Student: What is the target, and where is its site?

Tutor: It is YhcF, a GntR-family DNA-binding transcriptional regulator from Faecalicoccus, or possibly one domain of it. The site spans helices and loops near both ends of its chain. Nothing here is measured: structures and outcomes alike are computed.

Student: The target sequence is: MNNPFSNERPIYLQIVDRIKVKIITKEYRPGDKLPSVREMASLMQVNPNTMQRAFSILESEELVRSHRTSGRYVDLDEEKIAKLRKDLAREQTTAFLGSMEQMGFTMDEILEELEKLREEK

The starting nanobody, numbered sequentially, is: QVQLVESGGGLVQAGGSLRLSCAASGFTKIFFAMAWYRQAPGKEREWVAAILTFTSKTRYADSVKGRFTISRDNAKNTVYLQMNSLKPEDTAVYYCNVLELRRGEFQPIYWGQGTQVTVSA

Structure prediction before any mutation:
Amino acid sequence: MNNPFSNERPIYLQIVDRIKVKIITKEYRPGDKLPSVREMASLMQVNPNTMQRAFSILESEELVRSHRTSGRYVDLDEEKIAKLRKDLAREQTTAFLGSMEQMGFTMDEILEELEKLREEK
Amino acid sequence: QVQLVESGGGLVQAGGSLRLSCAASGFTKIFFAMAWYRQAPGKEREWVAAILTFTSKTRYADSVKGRFTISRDNAKNTVYLQMNSLKPEDTAVYYCNVLELRRGEFQPIYWGQGTQVTVSA
């Protein structure tokens, strides 16, 4: 199965999060030109309208800038990237803990599992 | 390409047993937890059982405790659900999913297509 989208959140928001991660991991660097709406929609297997909405959100959050005839570019500095990294880490940690607690695991059990994962690394 | 494939469903009389399997193919990622869910017609999907990857701790929904057992293969890519003393109310499509530790996913849960379990009176 390809990297599927969850059916518990709007797909365009999941696309936004995936692009943010590509920025903080330097797959997309400041000043880079992003793939077109159609190219990205094909890569992510979504319709172009969904992809356009995701880009509009990235633009409204000032992570991406449109240039009228040239496309869209990553528009961030080091301070904004650091804040983006912190915000995403908090969101992902909260979602992870929520999923574990929903399955009935206690915090102590979660911490023990994380310790075992660390030992395997 | 990662795929989750449920199997082992079928038609069984009340009091009978079935063993469900969930296999991941094309998989190179570490699962933190694996779980079974079920969805009966006209009802919301409900959690059934979960197992942690490293500690092997398990949790069960109250409705299945003592009757169902979740386990996994030491090879790490297959989870099982042994269902004993089946009741008509266990009739549902059964889904496995995994909680994957992945960068860039806001909701890192995968769903398969499911396997039908039908328990006749």
């Amino acid at each position: 199965m390809n990297n599927p989208f969850s059916n518990e959140r709007p797909i365009y928001l999941q696309i936004v999060d995936r692009i943010k991660v590509k920025i903080i991991t330097k797959e997309y660097r400041p000043g880079d030109k992003l793939p077109s709406v159609r190219e990205m929609a094909s890569l992510m297997q979504v319709n172009p309208n969904t992809m356009q909405r995701a880009f509009s959100i990235l633009e409204s959050e000032e992570l991406v800038r449109s240039h009228r005839t040239s496309g869209r570019y990553v528009d961030l500095d080091e301070e904004k990237i650091a804040k983006l990294r912190k915000d995403l880490a908090r969101e992902q940690t909260t979602a992870f803990l929520g999923s574990m607690e929903q399955m009935g695991f206690t915090m102590d059990e979660i911490l023990e599992e994380l310790e075992k994962l660390r030992e395997e690394k | 390409q990662v795929q989750l494939v449920e199997s082992g469903g079928g038609l069984v009389q009340a009091g009978g047993s079935l063993r469900l399997s969930c296999a991941a193919s094309g998989f190179t990622k570490i699962f933190f937890a694996m779980a079974w869910y079920r969805q009966a017609p006209g009802k919301e999907r409900e959690w059934v059982a979960a197992i942690l990857t490293f500690t092997s701790k398990t949790r069960y929904a109250d409705s299945v405790k003592g009757r169902f057992t979740i386990s996994r293969d030491n090879a790490k890519n297959t989870v099982y659900l042994q269902m004993n003393s089946l009741k008509p109310e266990d009739t549902a499509v059964y889904y496995c999913n995994v909680l994957e530790l992945r960068r860039g996913e806001f909701q890192p849960i995968y769903w398969g297509q499911g396997t039908q379990v039908t328990v006749s009176a």

What does arginine in place of its Glu105 do?

Tutor: This CDR3 glutamate grazes target Gln92. Predicted binding is unchanged, so glutamate stays. Arginine forms a salt bridge with target Asp17 but approaches target Arg9, and the effects may cancel.

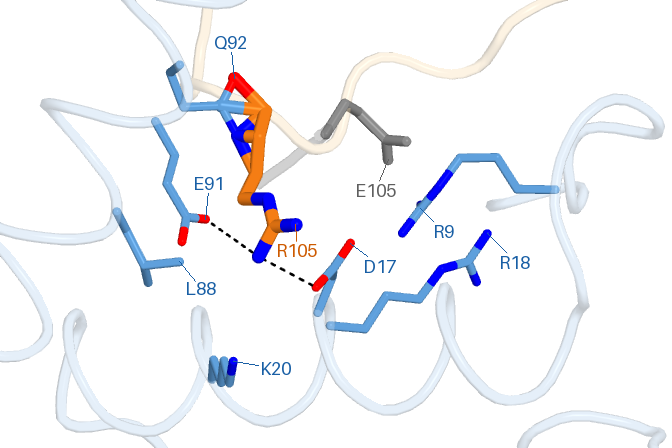
Arginine in place of Glu105 near target Arg9, Asp17 and Gln92, with the old side chain gray, the new orange and target residues blue. Throughout, dashed lines are the polar contacts of just the one model drawn; a bond that most other predictions lack is treated as absent in the text.

Student: And phenylalanine in place of Tyr110?

Tutor: Tyr110, in CDR3, rests against target Pro4. The modelled interaction holds steady, and tyrosine remains. Phenylalanine keeps that contact, suggesting the hydroxyl adds little.

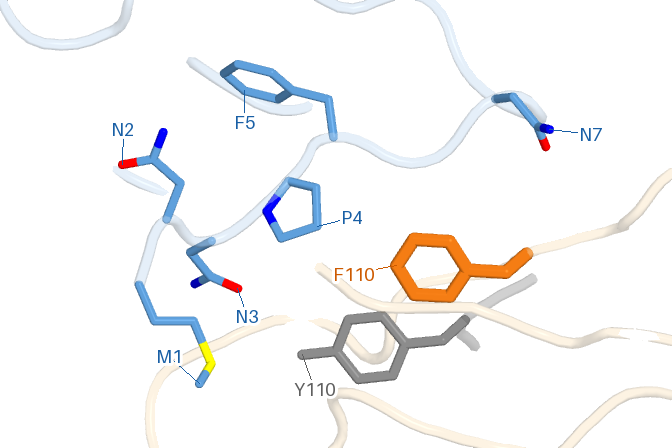
Phenylalanine in place of Tyr110, near target Pro4.

Student: What about leucine in place of Ala35, with asparagine in place of Leu52?

Tutor: Ala35 in CDR1 brushes target Met103; Leu52 in CDR2 meets target Phe105 and Glu113. The pair brings a large predicted loss and is dropped. No reliable pose emerges. Crowding at 35 or polarity at 52 could each disturb this greasy patch.

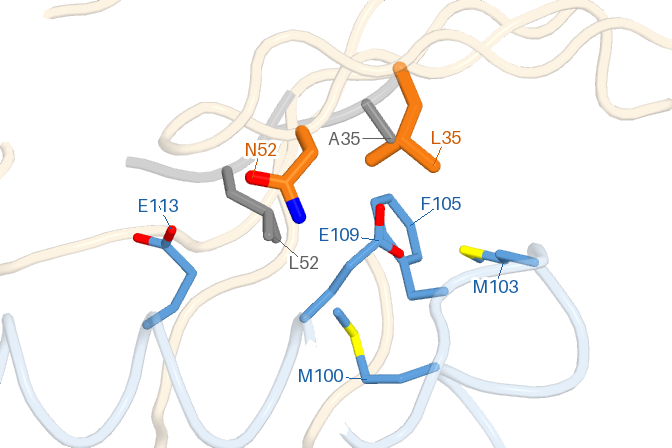
Leucine in place of Ala35 and asparagine in place of Leu52, near target Met103 and Phe105.

Student: Leucine in place of Phe54, plus glycine in place of Arg102?

Tutor: Phe54 in CDR2 lies along target Glu113, Lys116, Leu117 and Glu120, while Arg102 in CDR3 skims target Asn3. The prediction hardly moves, and neither is kept. Leucine preserves those contacts; glycine gives up only a marginal one.

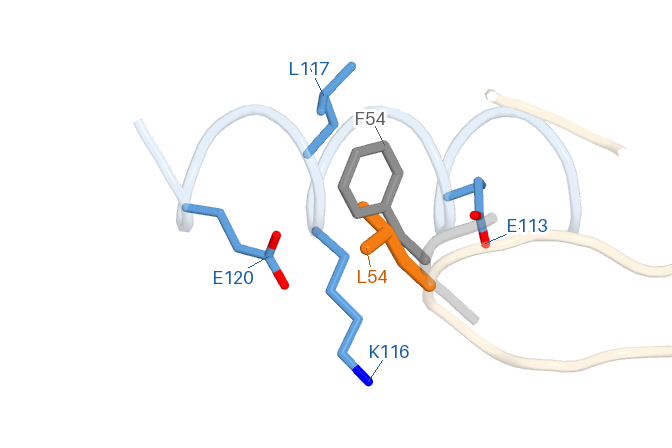
Leucine in place of Phe54, beside target Glu113, Lys116, Leu117 and Glu120.

Student: How does glutamine in place of Pro108 fare?

Tutor: This CDR3 proline has no lasting target contact. The mutation gives a predicted gain and enters the working design. Glutamine hydrogen-bonds to the backbone of target Ser6, and losing proline's rigid ring may help the loop settle.

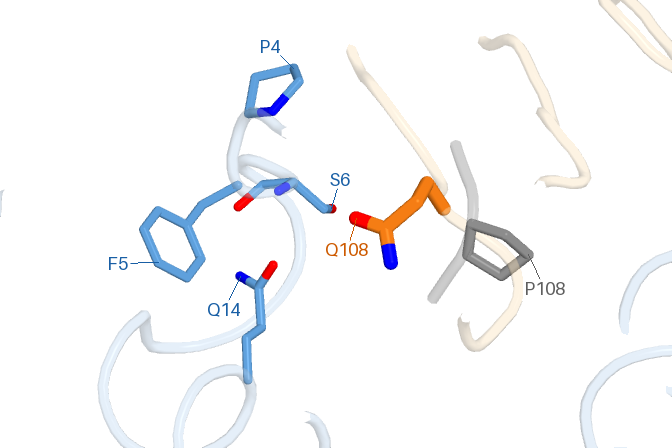
Glutamine in place of Pro108, near target Ser6.

Student: And leucine in place of the binder's Gly104?

Tutor: That CDR3 glycine only just reaches target Val21. The design is predicted to bind more tightly, so leucine is carried forward. It nestles against the valine, probably burying nonpolar surface, although binder Gln108 loses its hydrogen bond.

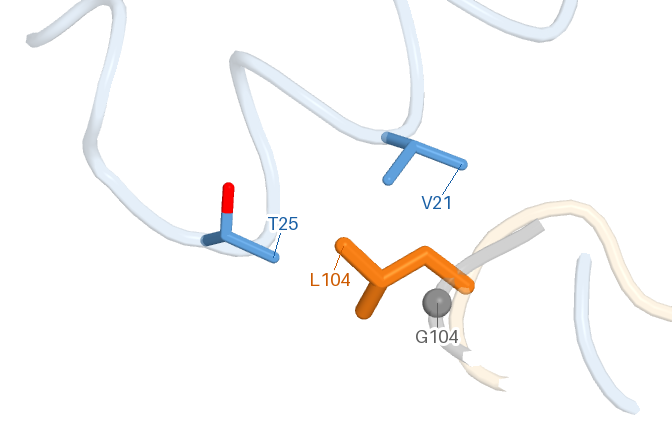
Leucine in place of Gly104, near target Val21 and Thr25.

Student: What about tryptophan in place of Phe54?

Tutor: Phe54 still lines the target helix from Glu113 to Glu120. No change is predicted, and phenylalanine stays. Tryptophan reaches the same residues, so extra bulk apparently adds nothing.

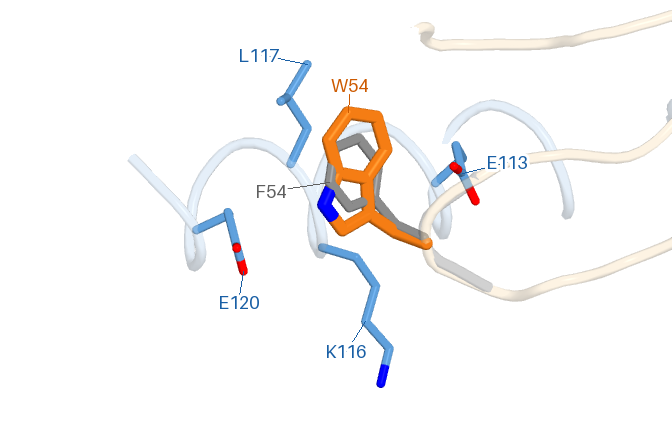
Tryptophan in place of Phe54, beside target Glu113, Lys116, Leu117 and Glu120.

Student: Tyrosine in place of both Leu52 and Ile109?

Tutor: Leu52 contacts target Phe105 and Glu113. Ile109, in CDR3, leans on target Glu8 and hydrogen-bonds through its backbone to target Ser6. The modelled interaction gets much weaker, and both are discarded. Tyr52 adds contact with target Met100, and Tyr109 bonds to target Ser99, but binder Phe32 and Leu101 lose target Met100 and Phe96, respectively. Either ring might be displacing neighbors.

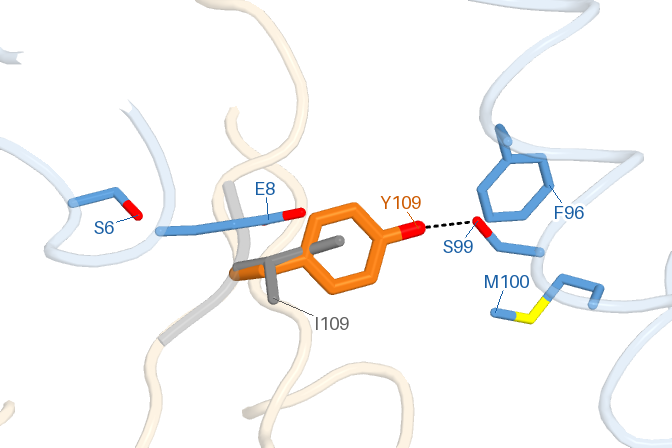
Tyrosine in place of Ile109, near target Ser6, Glu8 and Ser99.

Student: And lysine in place of Ile109, alone?

Tutor: Again the isoleucine starts against target Ser6 and Glu8. This design is predicted to bind more weakly and is set aside. Lysine adds a salt bridge to Glu8 and a hydrogen bond to target Ser99, yet binder Leu99 and Phe106 leave target Phe96. The polar additions may not repay that lost packing.

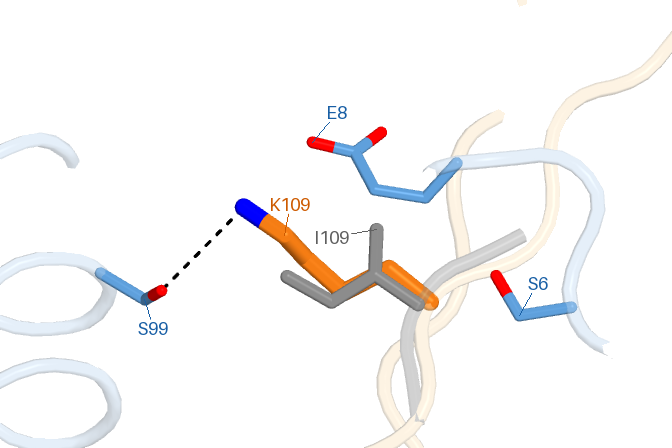
Lysine in place of Ile109, near target Glu8 and Ser99.

Student: What of serine in place of Thr55, with glycine in place of Phe106?

Tutor: Thr55 in CDR2 touches target Glu112 and hydrogen-bonds to target Glu113; Phe106 in CDR3 covers target Gln92 and Phe96. The modelled interaction gets stronger, and both join the working design. Serine keeps the Glu113 bonds and meets target Lys116. Glycine makes little contact, but binder Leu104 and Glu105 gain backbone hydrogen bonds to Gln92. The loop may fit closer, though neither mutation can be credited alone.

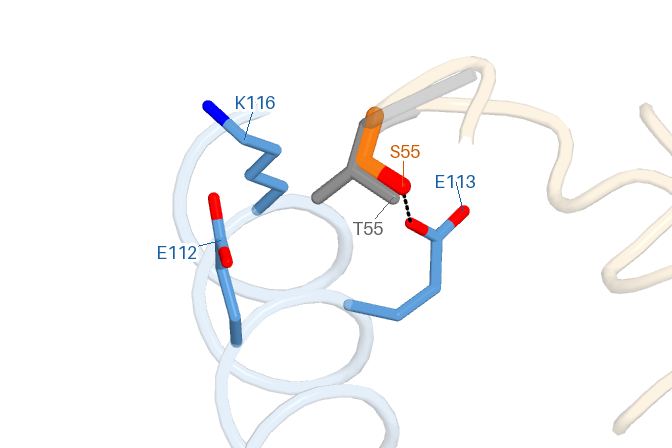
Serine in place of Thr55, near target Glu112, Glu113 and Lys116.

Student: Serine in place of Arg102?

Tutor: The arginine now touches target Asn3 and hydrogen-bonds to the backbone of target Pro4, though near target Arg18's like charge. A predicted loss follows, so arginine stays. Serine seems too short to keep those contacts. When glycine was tolerated here, arginine had little contact to lose.

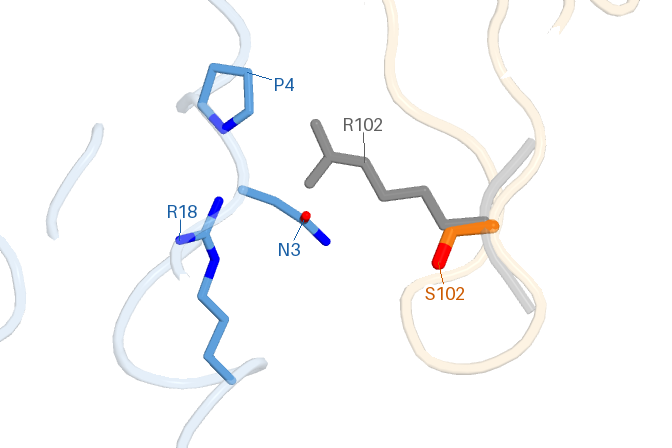
Serine in place of Arg102, near target Asn3, Pro4 and Arg18.

Student: And serine in place of Lys29?

Tutor: This CDR1 lysine makes no consistent target contact. Predicted binding stays level, and the mutation is not adopted. Serine makes none either, which probably explains the indifference.

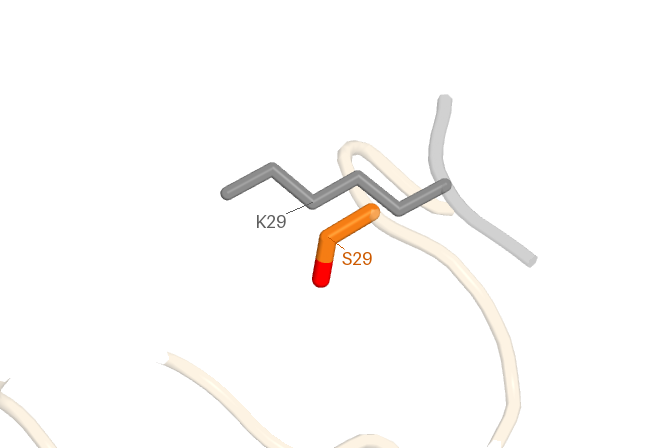
Serine in place of Lys29, with no target residue close enough to draw.

Student: What does glutamine in place of Gly106 do?

Tutor: The glycine grazes target Gln92. The design is predicted to bind far more weakly, so glycine remains. Glutamine hydrogen-bonds to target Arg9, but binder Leu104 leaves target Val21, and both backbone bonds to Gln92 vanish. Those bonds were also absent with phenylalanine here, so this loop shape may need glycine.

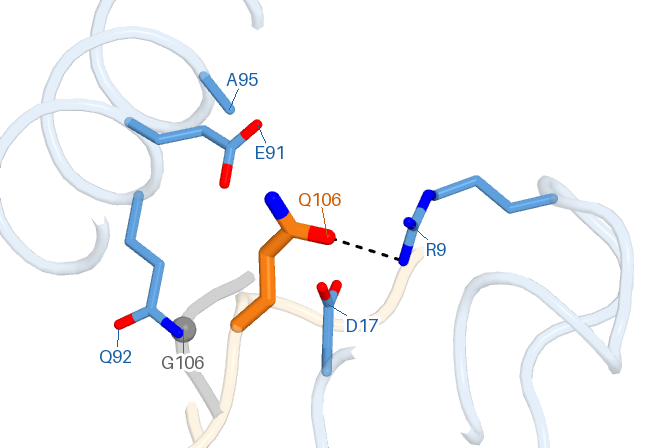
Glutamine in place of Gly106, near target Arg9 and Gln92.

Student: Phenylalanine in place of Leu104, together with tyrosine in place of Gln107?

Tutor: Leu104 engages target Val21 and Gln92; Gln107, also in CDR3, hydrogen-bonds to target Ser99 and the backbone of target Ala95. The predicted loss is large, and neither is retained. Phenylalanine scarcely reaches Val21, tyrosine lies against Ala95 and target Phe96 without glutamine's bonds, and the Gln92 backbone bonds disappear. Either ring may be too bulky.

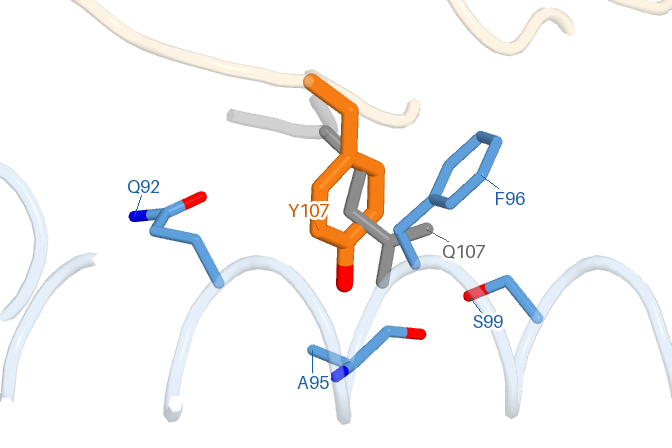
Tyrosine in place of Gln107, near target Ala95, Phe96 and Ser99.

Student: And leucine in place of Phe54, by itself?

Tutor: Phe54 spans target Glu113, Lys116, Leu117 and Glu120. The modelled interaction is about the same, leaving the working design unchanged. Leucine loses only Glu120 and keeps the backbone bond to Glu113, which may matter more than side-chain size.

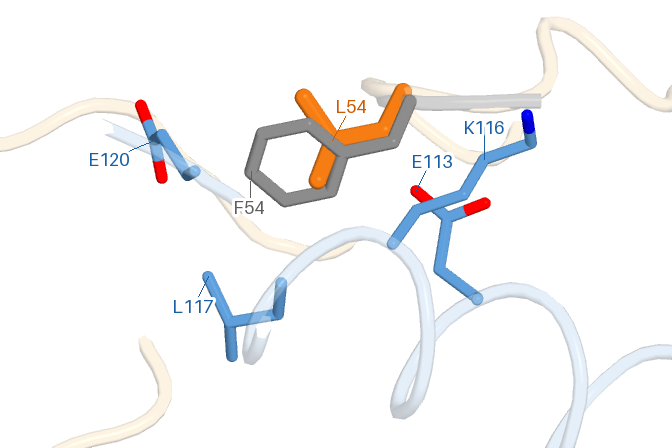
Leucine in place of Phe54, beside target Glu113, Lys116 and Leu117.

Student: Which design is best overall?

Tutor: The one carrying Ser55, Leu104, Gly106 and Gln108, a large predicted gain over the start, with a confidently modelled interface: QVQLVESGGGLVQAGGSLRLSCAASGFTKIFFAMAWYRQAPGKEREWVAAILTFSSKTRYADSVKGRFTISRDNAKNTVYLQMNSLKPEDTAVYYCNVLELRRLEGQQIYWGQGTQVTVSA

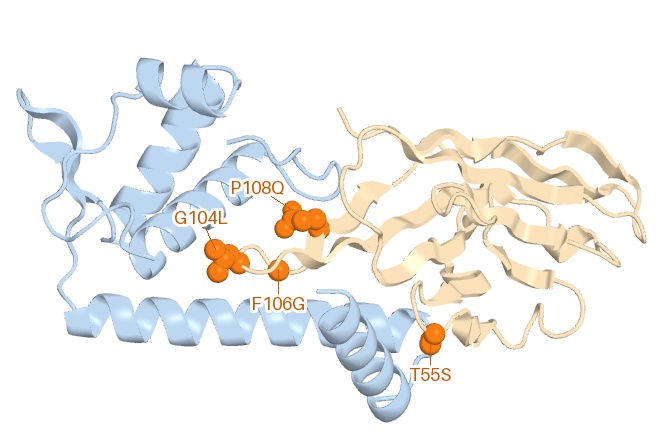
The final complex, with the target pale blue, the binder pale orange and side chains that differ from the start as orange spheres.

Student: What does this target want from a binder?

Tutor: The predictions favor nonpolar cover for target Phe96, Met100, Met103 and Phe105, supplied by binder Phe32, Ala35, Trp47, Ala50, Leu52, Leu99 and Leu101. Binder residues 53 to 55 hydrogen-bond to target Glu113, with leucine or an aromatic serving at 54, and binder Arg59 pairs with target Glu109.

In CDR3, they favor arginine over serine at 102, leucine at 104 against target Val21, glycine at 106 so the backbone can reach target Gln92, hydrogen-bonding glutamine at 107, glutamine over proline at 108, and isoleucine over lysine at 109. They argue against adding polar contacts at the cost of existing packing and, less certainly because those mutations come in pairs, against bulkier residues at binder positions 35, 52, 104 and 107.